# A nanobody against a cyclophilin-like domain

The starting design was a nanobody set against a cyclophilin-like domain-containing protein from Erysipelotrichaceae. Plausible as they may be, the structures and binding effects described here were computed, not measured.

Target: MKIKISDTRGNDVTCTLNESEAAHALERMLPLKTSLSDYASNEKGFMPPKKINVFGAPLANGGTEVLAYYRPWNVVMLIYGGYSEYDELYELGMPVAGQGQIRNMKGEVLIEEIY

Starting nanobody: QVQLVETGGGSVQAGDSLTLSCAASERISSDYAMGWYRQVPGKEREPVAALFLASGVTNYADSVEGRFTISRDNAKNTMYLRMSSLKPEDTAVYYCAALNLLLRRKDSDYWGQGTQVTVSS

This is the structural model for those sequences.
């Protein structure tokens, strides 16, 4: 399962989603037009329109990049500059194309399922 | 080392308003989320409101949304929690915190000592 996150400036990022119910819940909200904001120097994020049930979802275990859900603040995070394992940070998937564009993405984005 | 000091707690009646302040001893990096947490005895701390310094985005717990507002004054290095329509269920010790989103390590976070808010029916 793949999704594309695209801004209005020509930046596109493709992520794979895992098989968790949390990842399926995000997929069911697509297509989604929302605002992508900086949350730290290594991450962008958006608030999904509905909270995501994380039962059975794997924690994000640290690495260079991830598509994750931080449950306490209801934020889907696109992390691209390294991160550590953290309580309540659940993996939804991974960027697989366009990772170098993430730092340049901002403002309105369209998130959509792709084949 | 950053020090966070909460003020503004106290006892009020249900329906009243109260504003908490959190003064930081120096400017906090934009890689932090600042926020308010609360703790009722015998329970774990729970998030109340957050302000993400990189973008200014705010988030609220469902139980306080529409009633509480987080804000900041960068010139004074001070964050505020404006609480309105207070309920007895809001009774807790309120902590301000600055959580490092880049490192995500407990020893890189800053916490205040807490201020008591008590809401009587």
């Amino acid at each position: 399962m793949k999704i594309k996150i695209s801004d209005t400036r020509g930046n596109d990022v493709t992520c794979t989603l895992n098989e968790s119910e949390a990842a399926h819940a995000l997929e069911r909200m697509l297509p989604l037009k929302t605002s992508l904001s900086d949350y730290a120097s290594n991450e962008k994020g958006f608030m999904p329109p509905k909270k995501i049930n994380v039962f059975g979802a794997p924690l994000a275990n640290g690495g260079t990049e991830v598509l994750a859900y931080y449950r306490p603040w209801n934020v889907v995070m696109l992390i691209y500059g390294g991160y550590s394992e953290y309580d309540e940070l659940y993996e939804l998937g991974m960027p697989v194309a366009g990772q170098g564009q993430i730092r340049n993405m901002k403002g309105e984005v369209l998130i959509e399922e792709i084949y | 080392q950053v020090q966070l000091v909460e003020t503004g707690g106290g006892s009020v009646q249900a329906g009243d308003s109260l504003t908490l302040s959190c003064a930081a001893s120096e400017r906090i990096s934009s890689d932090y989320a600042m926020g308010w947490y609360r703790q009722v005895p015998g329970k774990e701390r729970e998030p109340v409101a957050a302000l993400f310094l990189a973008s200014g985005v705010t988030n609220y717990a469902d139980s306080v949304e529409g009633r509480f507002t987080i804000s900041r004054d960068n010139a004074k290095n001070t964050m505020y929690l404006r609480m309105s329509s207070l309920k007895p269920e809001d009774t807790a010790v309120y902590y301000c915190a600055a959580l490092n989103l880049l490192l995500r390590r407990k020893d890189s976070d800053y916490w205040g000592q807490g201020t008591q808010v008590t809401v009587s029916s």

Numbering is sequential along each chain rather than by an antibody scheme. Binder Tyr37, Pro47, Ala50, Phe52 and Asn59, from the framework and CDR2, surrounded target Trp73, while Phe52, Ala54 and Leu101 covered target Tyr39. In CDR1, Asp31 hydrogen-bonded to target Ser41, and in CDR3, Arg104 formed a salt bridge with target Glu43. Each candidate was made from, and compared with, the best design so far, called the reference.

1. In the Ala50→Gly, Thr58→His candidate, the predicted bond with the target was about as strong as in the reference. These CDR2 mutations loosened packing on target Trp73, while position 58 still only grazed target Met47. New contacts, including binder Ala33 on Trp73, may have compensated. Neither mutation was kept.

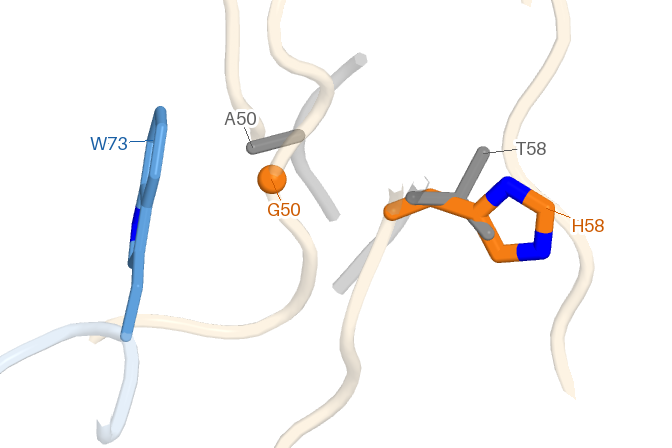
Ala50→Gly and Thr58→His with target Trp73; close-ups show old side chains gray, new ones orange and target residues blue. Dashes in these pictures mark polar contacts in a single prediction; the description keeps to bonds found in a majority of the models.

2. With Leu99→Glu and Lys106→Asn applied in CDR3, binding was predicted to be enhanced. Neither old residue had made much contact. Glu99 hydrogen-bonded to target Tyr70 and Trp73, whose ring hydroxyl and NH suit a carboxylate, and Asn106 to target Asp87. This candidate became the reference.

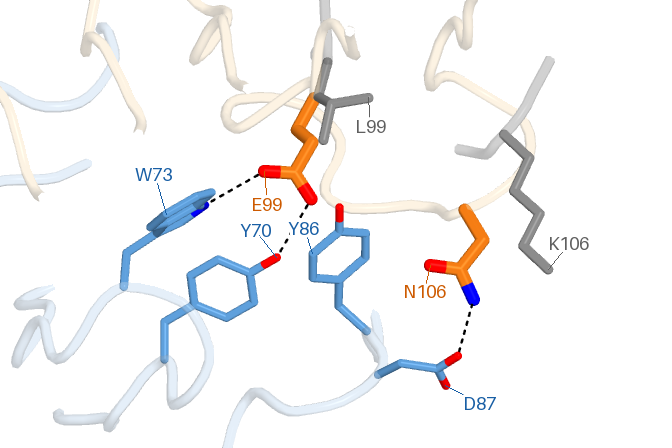
Leu99→Glu and Lys106→Asn with target Tyr70, Trp73, Tyr86 and Asp87.

3. Next came Val57→Ile in CDR2 and Leu102→Ser in CDR3. Relative to the reference, predicted affinity was raised. The longer Ile57 packed against target Tyr39, which valine had only brushed. Ser102 replaced leucine's packing on target Asn42 with a backbone hydrogen bond. Both were carried forward.

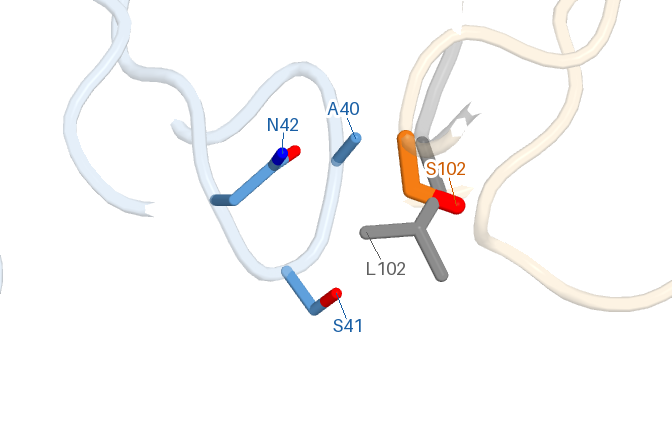
Leu102→Ser with target Ala40, Ser41 and Asn42.

4. Against the reference, Leu103→Asn with Arg104→Leu likely lost on binding, by a wide margin. Asn103 gained a backbone hydrogen bond to target Ser84, but Leu104 gave up the Glu43 salt bridge and some aromatic packing. Binder Asn106 also lost its bond to target Asp87, suggesting that CDR3 had shifted in this setting. The reference stood.

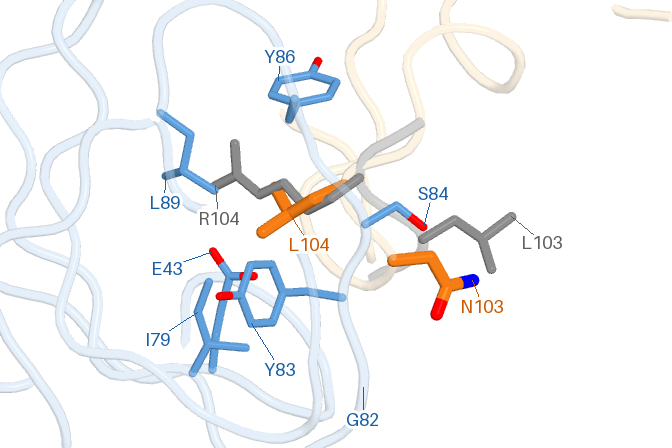
Arg104→Leu and Leu103→Asn with target Glu43, Ser84 and Tyr86.

5. In the Asp31→Glu, Ser55→Leu, Arg104→Ile candidate, the modelled bond was far weaker. The longer Glu31 no longer held target Ser41, Leu55 lacked the hydroxyl to bond to the backbone of target Asp38, and Ile104 could not pair with target Glu43. No single loss could be blamed, and all were discarded.

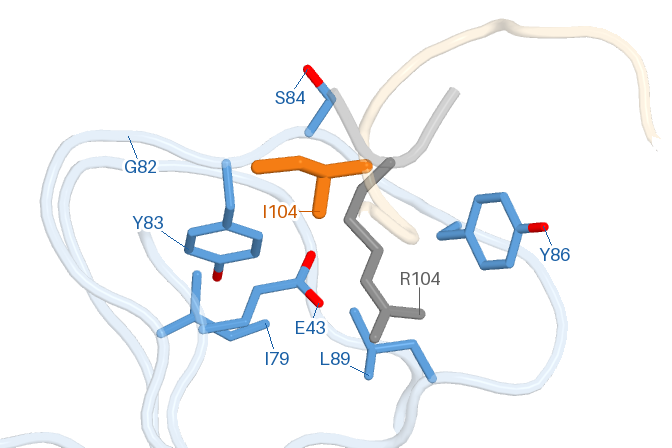
Arg104→Ile with target Glu43, Gly82, Tyr83 and Tyr86.

6. With Ser55→Thr and Ile57→Val applied, predicted binding was greatly reduced. Thr55 packed on target Ser37 and Asp38 but dropped serine's hydrogen bond, while Val57 still touched target Tyr39. These modest changes hardly explained so large a fall. Neither was kept.

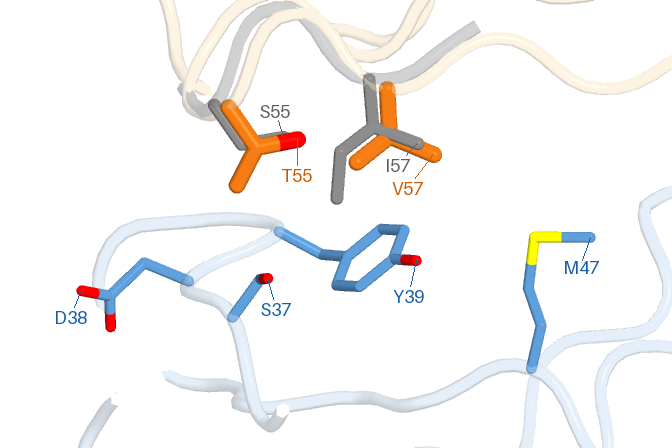
Ser55→Thr and Ile57→Val with target Ser37, Asp38 and Tyr39.

7. The next pair was Thr58→Asn and Ser102→Thr. Expected affinity was sharply lowered. Position 58 had contributed little contact. Thr102 rested on target Asn42 without the backbone hydrogen bond, perhaps because its branch altered the loop, and binder Arg104 left target Tyr70 and Tyr83. The reference remained.

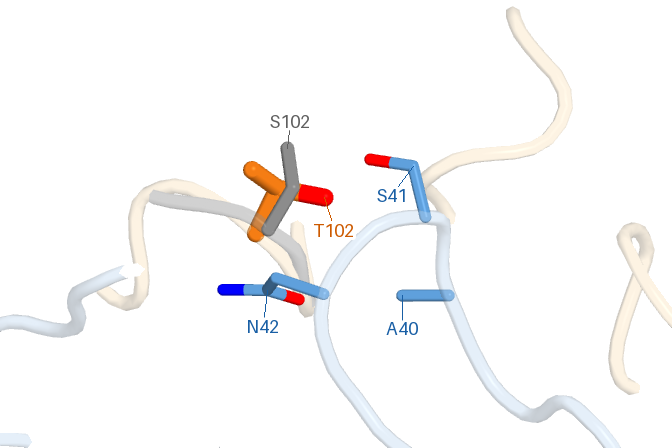
Ser102→Thr with target Ala40, Ser41 and Asn42.

8. Against the reference, Asp31→Asn with Asn106→His likely lost on binding. Both new residues preserved the hydrogen bonds to target Ser41 and Asp87, so their own contacts did not explain the result. Binder Arg104 again lost packing on target Tyr70 and Tyr83. The pair was dropped.

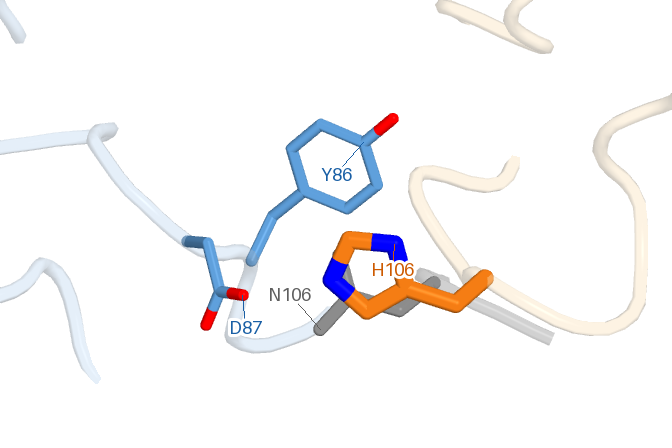
Asn106→His with target Tyr86 and Asp87.

9. In the Ala54→Ser, Asn106→Pro candidate, the computed bond was much weaker. Ser54 exchanged packing for hydrogen bonds to the backbone of target Asp38 and Tyr39. Proline, which has no hydrogen-bond donor and constrains the loop, lost target Asp87, probably outweighing any gain. Neither was retained.

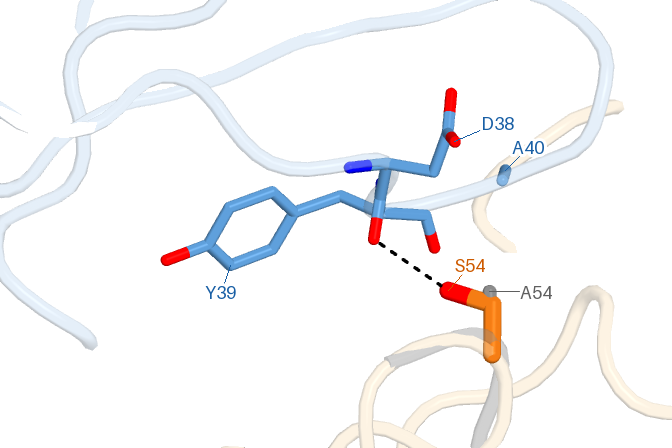
Ala54→Ser with target Asp38, Tyr39 and Ala40.

10. With Leu101→Arg, Leu103→Thr and Arg104→Tyr applied, predicted binding was heavily reduced. Arg101 left target Tyr39 for Tyr70 and Tyr86, Thr103 bonded to the backbone of target Ser84, and Tyr104 met target Glu43 with a neutral hydrogen bond. Binder Asn106 lost target Asp87. The new bonds apparently did not repay the old, and the reference stood.

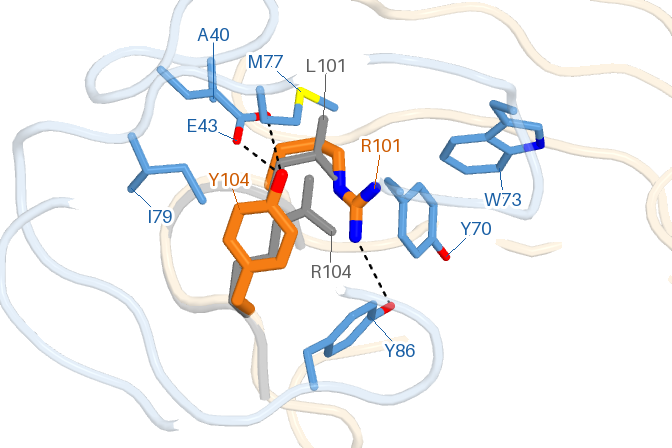
Arg104→Tyr and Leu101→Arg with target Glu43, Tyr70 and Tyr86.

11. Asn59→Leu was then paired with Leu101→Asn. Predicted affinity was lowered drastically, and the binder could not be placed reliably. Asn59 had hydrogen-bonded to the backbone of target Trp73, which a leucine side chain cannot do, and Leu101 had offered target Tyr39 a nonpolar surface. Either loss might have been responsible, and both mutations were rejected.

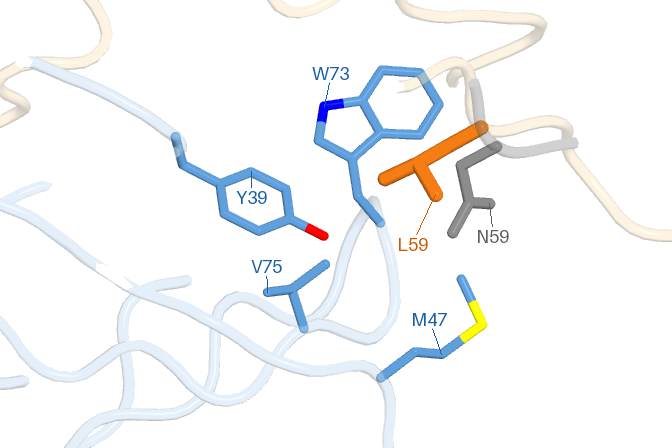
Asn59→Leu with target Tyr39, Met47, Trp73 and Val75.

12. Against the reference, Leu103→Ser with Arg104→Asn likely lost heavily on binding. Both short polar residues only skimmed the target around Tyr83, leaving arginine's salt bridge and packing unreplaced. Binder Ser102 and Asn106 also lost their bonds to target Asn42 and Asp87. Neither mutation was kept.

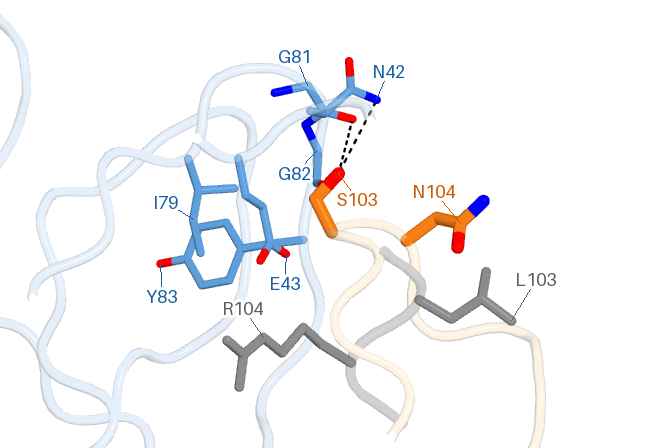
Arg104→Asn and Leu103→Ser with target Asn42, Glu43 and Tyr83, the old binder laid onto the new pose.

13. In the Ala33→Leu, Asp109→Ile candidate, the predicted bond was stronger. From CDR1, Leu33 reached target Trp73, where alanine had made no lasting contact. In CDR3, Ile109 still packed on target Tyr86, whose hydrogen bond passed from Asp109 to binder Glu99. Added nonpolar cover plausibly helped, and this candidate became the reference.

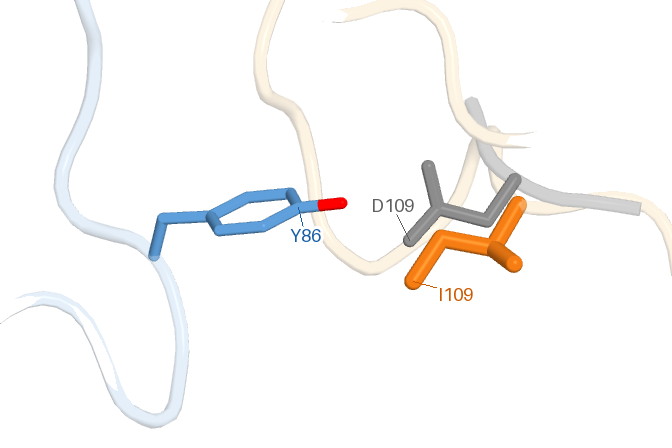
Asp109→Ile with target Tyr86.

14. With Phe52→Met and Arg105→His applied, modelled binding was greatly reduced. Phenylalanine had spanned target Tyr39 and Trp73, whereas the flexible methionine held only Tyr39. Position 105 was peripheral before and after, making the missing ring the likelier cause. The reference remained.

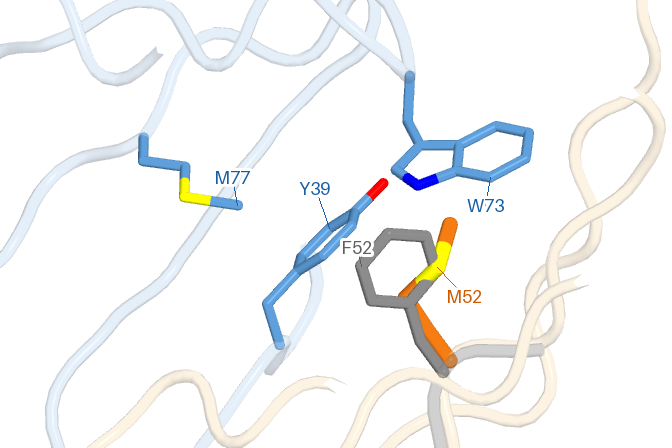
Phe52→Met with target Tyr39, Trp73 and Met77.

15. Leu33→Ala, Glu99→Leu and Ser102→Leu restored three starting residues. Predicted affinity was lowered steeply. Ala33 still touched target Trp73, but the leucines replaced hydrogen bonds to target Tyr70, Tyr86 and Asn42 with packing alone, suggesting that those groups preferred polar partners. The reversions were discarded.

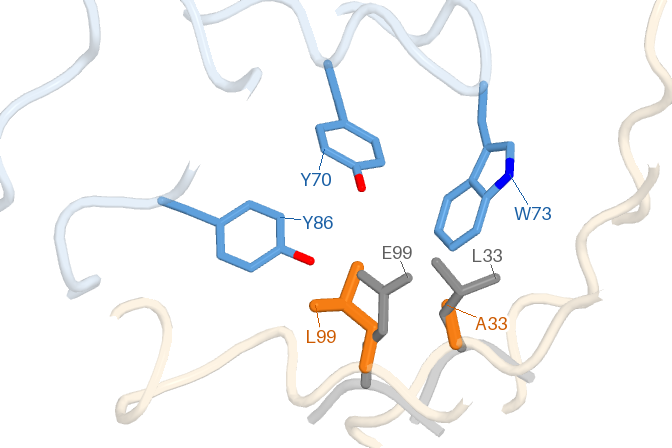
Glu99→Leu and Leu33→Ala with target Tyr70, Trp73 and Tyr86.

16. Against the reference, Ser102→Asp with Arg105→Lys likely lost on binding. Asp102 gave up the bond to target Asn42 and brought a negative charge near target Glu43, a probable repulsion. Lys105 made no lasting contact, and binder Asp31 lost a bond to target Ser41. Neither was kept.

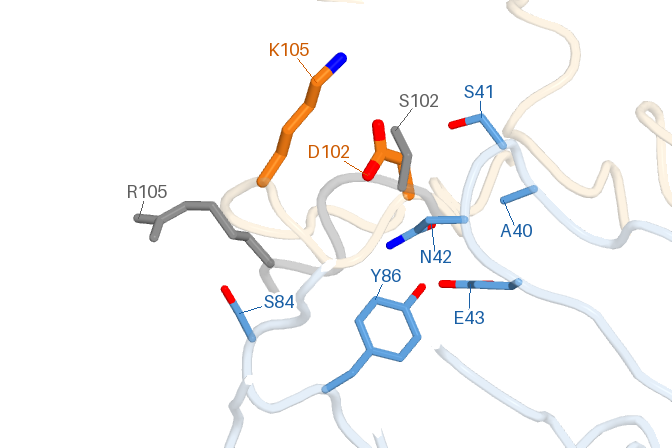
Ser102→Asp and Arg105→Lys with target Asn42, Glu43, Ser84 and Tyr86.

17. In the Ala50→Val, Arg104→Val, Arg105→Tyr candidate, the predicted bond was far weaker, and no trustworthy pose emerged. Val50 may have crowded target Trp73, and Val104 was short for the space between target Glu43 and Tyr86, but neither idea could be checked. The reference stood.

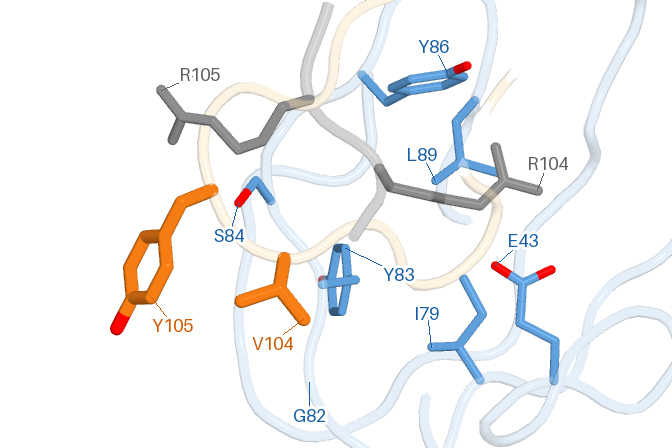
Arg104→Val and Arg105→Tyr with target Glu43, Tyr83 and Tyr86, the variant laid onto the earlier design's pose.

18. With Leu103→Asn, Arg104→Leu and Asp107→Gly applied, binding was predicted to be enhanced. Leu104 surrendered the salt bridge but packed on target Tyr70 and Tyr86, while Asn103 only grazed target Ser84. Binder Phe52 gained target Met47 and Val75, although Ser55 lost its hydrogen bond.
Unlike in candidate 4, which shared the first two mutations, Asn106 kept its bond to target Asp87. Position 107 made no steady contact, so glycine may have relaxed the loop, though Leu33 and Ile109 were also new since then. All three mutations were carried forward.

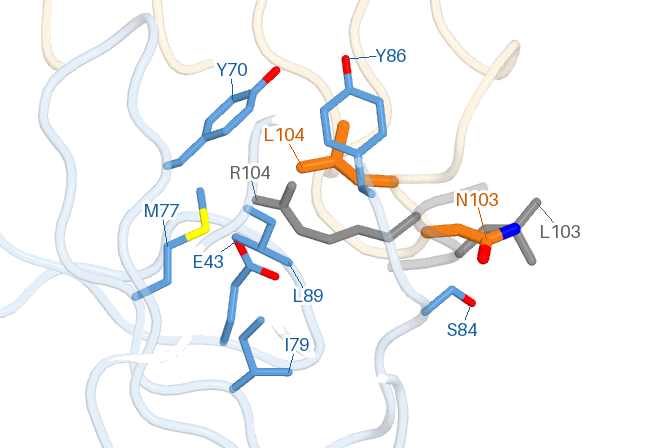
Arg104→Leu and Leu103→Asn with target Glu43, Tyr70, Ser84 and Tyr86.

19. Ala54→His was combined with Asn106→Lys. Relative to the reference, expected affinity was lowered. His54 extended its packing to target Ala40, but Lys106 lost the hydrogen bonds to target Asp87 despite its complementary charge. Fit seemed to matter more than charge there. The pair was dropped.

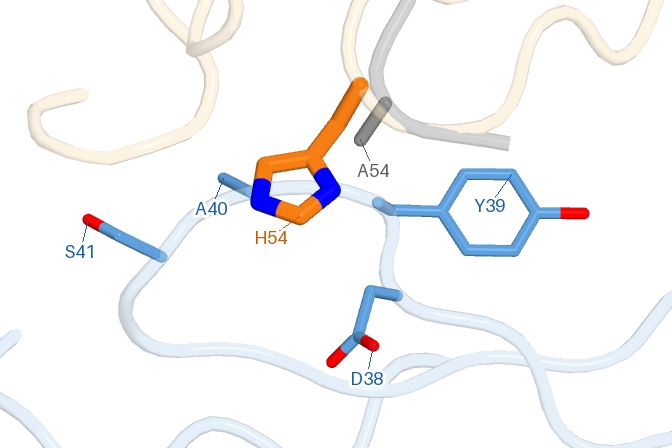
Ala54→His with target Asp38, Tyr39, Ala40 and Ser41.

Candidate 18 was the best overall, with a confidently modelled interface and predicted binding far better than at the start. It carried Ala33→Leu, Val57→Ile, Leu99→Glu, Leu102→Ser, Leu103→Asn, Arg104→Leu, Lys106→Asn, Asp107→Gly and Asp109→Ile.

Final nanobody: QVQLVETGGGSVQAGDSLTLSCAASERISSDYLMGWYRQVPGKEREPVAALFLASGITNYADSVEGRFTISRDNAKNTMYLRMSSLKPEDTAVYYCAAENLSNLRNGSIYWGQGTQVTVSS

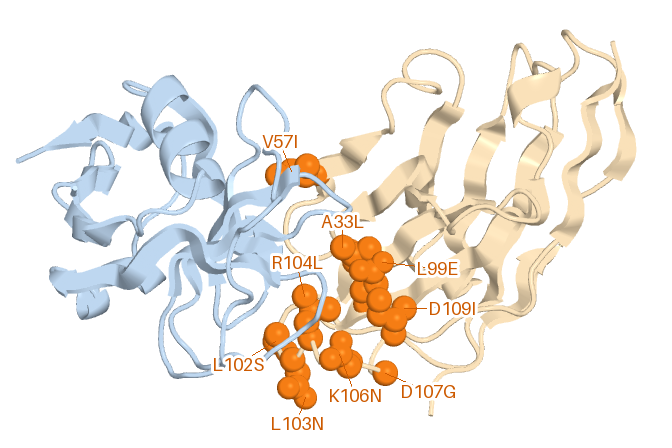
The final complex, target pale blue and binder pale orange, with side chains that differ from the start as orange spheres.

Although mutations were only tested in groups, the predictions favored close cover of the target's aromatic residues. Target Trp73 was best served by binder Leu33, Tyr37, Pro47, a small Ala50 and an aromatic Phe52, and target Tyr39 by Phe52 with the aliphatic Ala54, Ile57 and Leu101. Around this core they favored well-fitted polar residues: Asp31 for target Ser41, Asn59 for the Trp73 backbone, Glu99 for Tyr70 and Trp73, a small Ser102 whose backbone could reach Asn42, and Asn106 for Asp87.

Binder position 104 needed enough reach to pack on target Tyr86, using either arginine or, alongside Leu33, Gly107 and Ile109, leucine; the Glu43 salt bridge proved dispensable in that setting. The predictions argued against losing the ring at 52, placing branched or acidic residues at 102, shortening 104 to valine or asparagine, and any CDR3 change that pulled residue 106 away from target Asp87.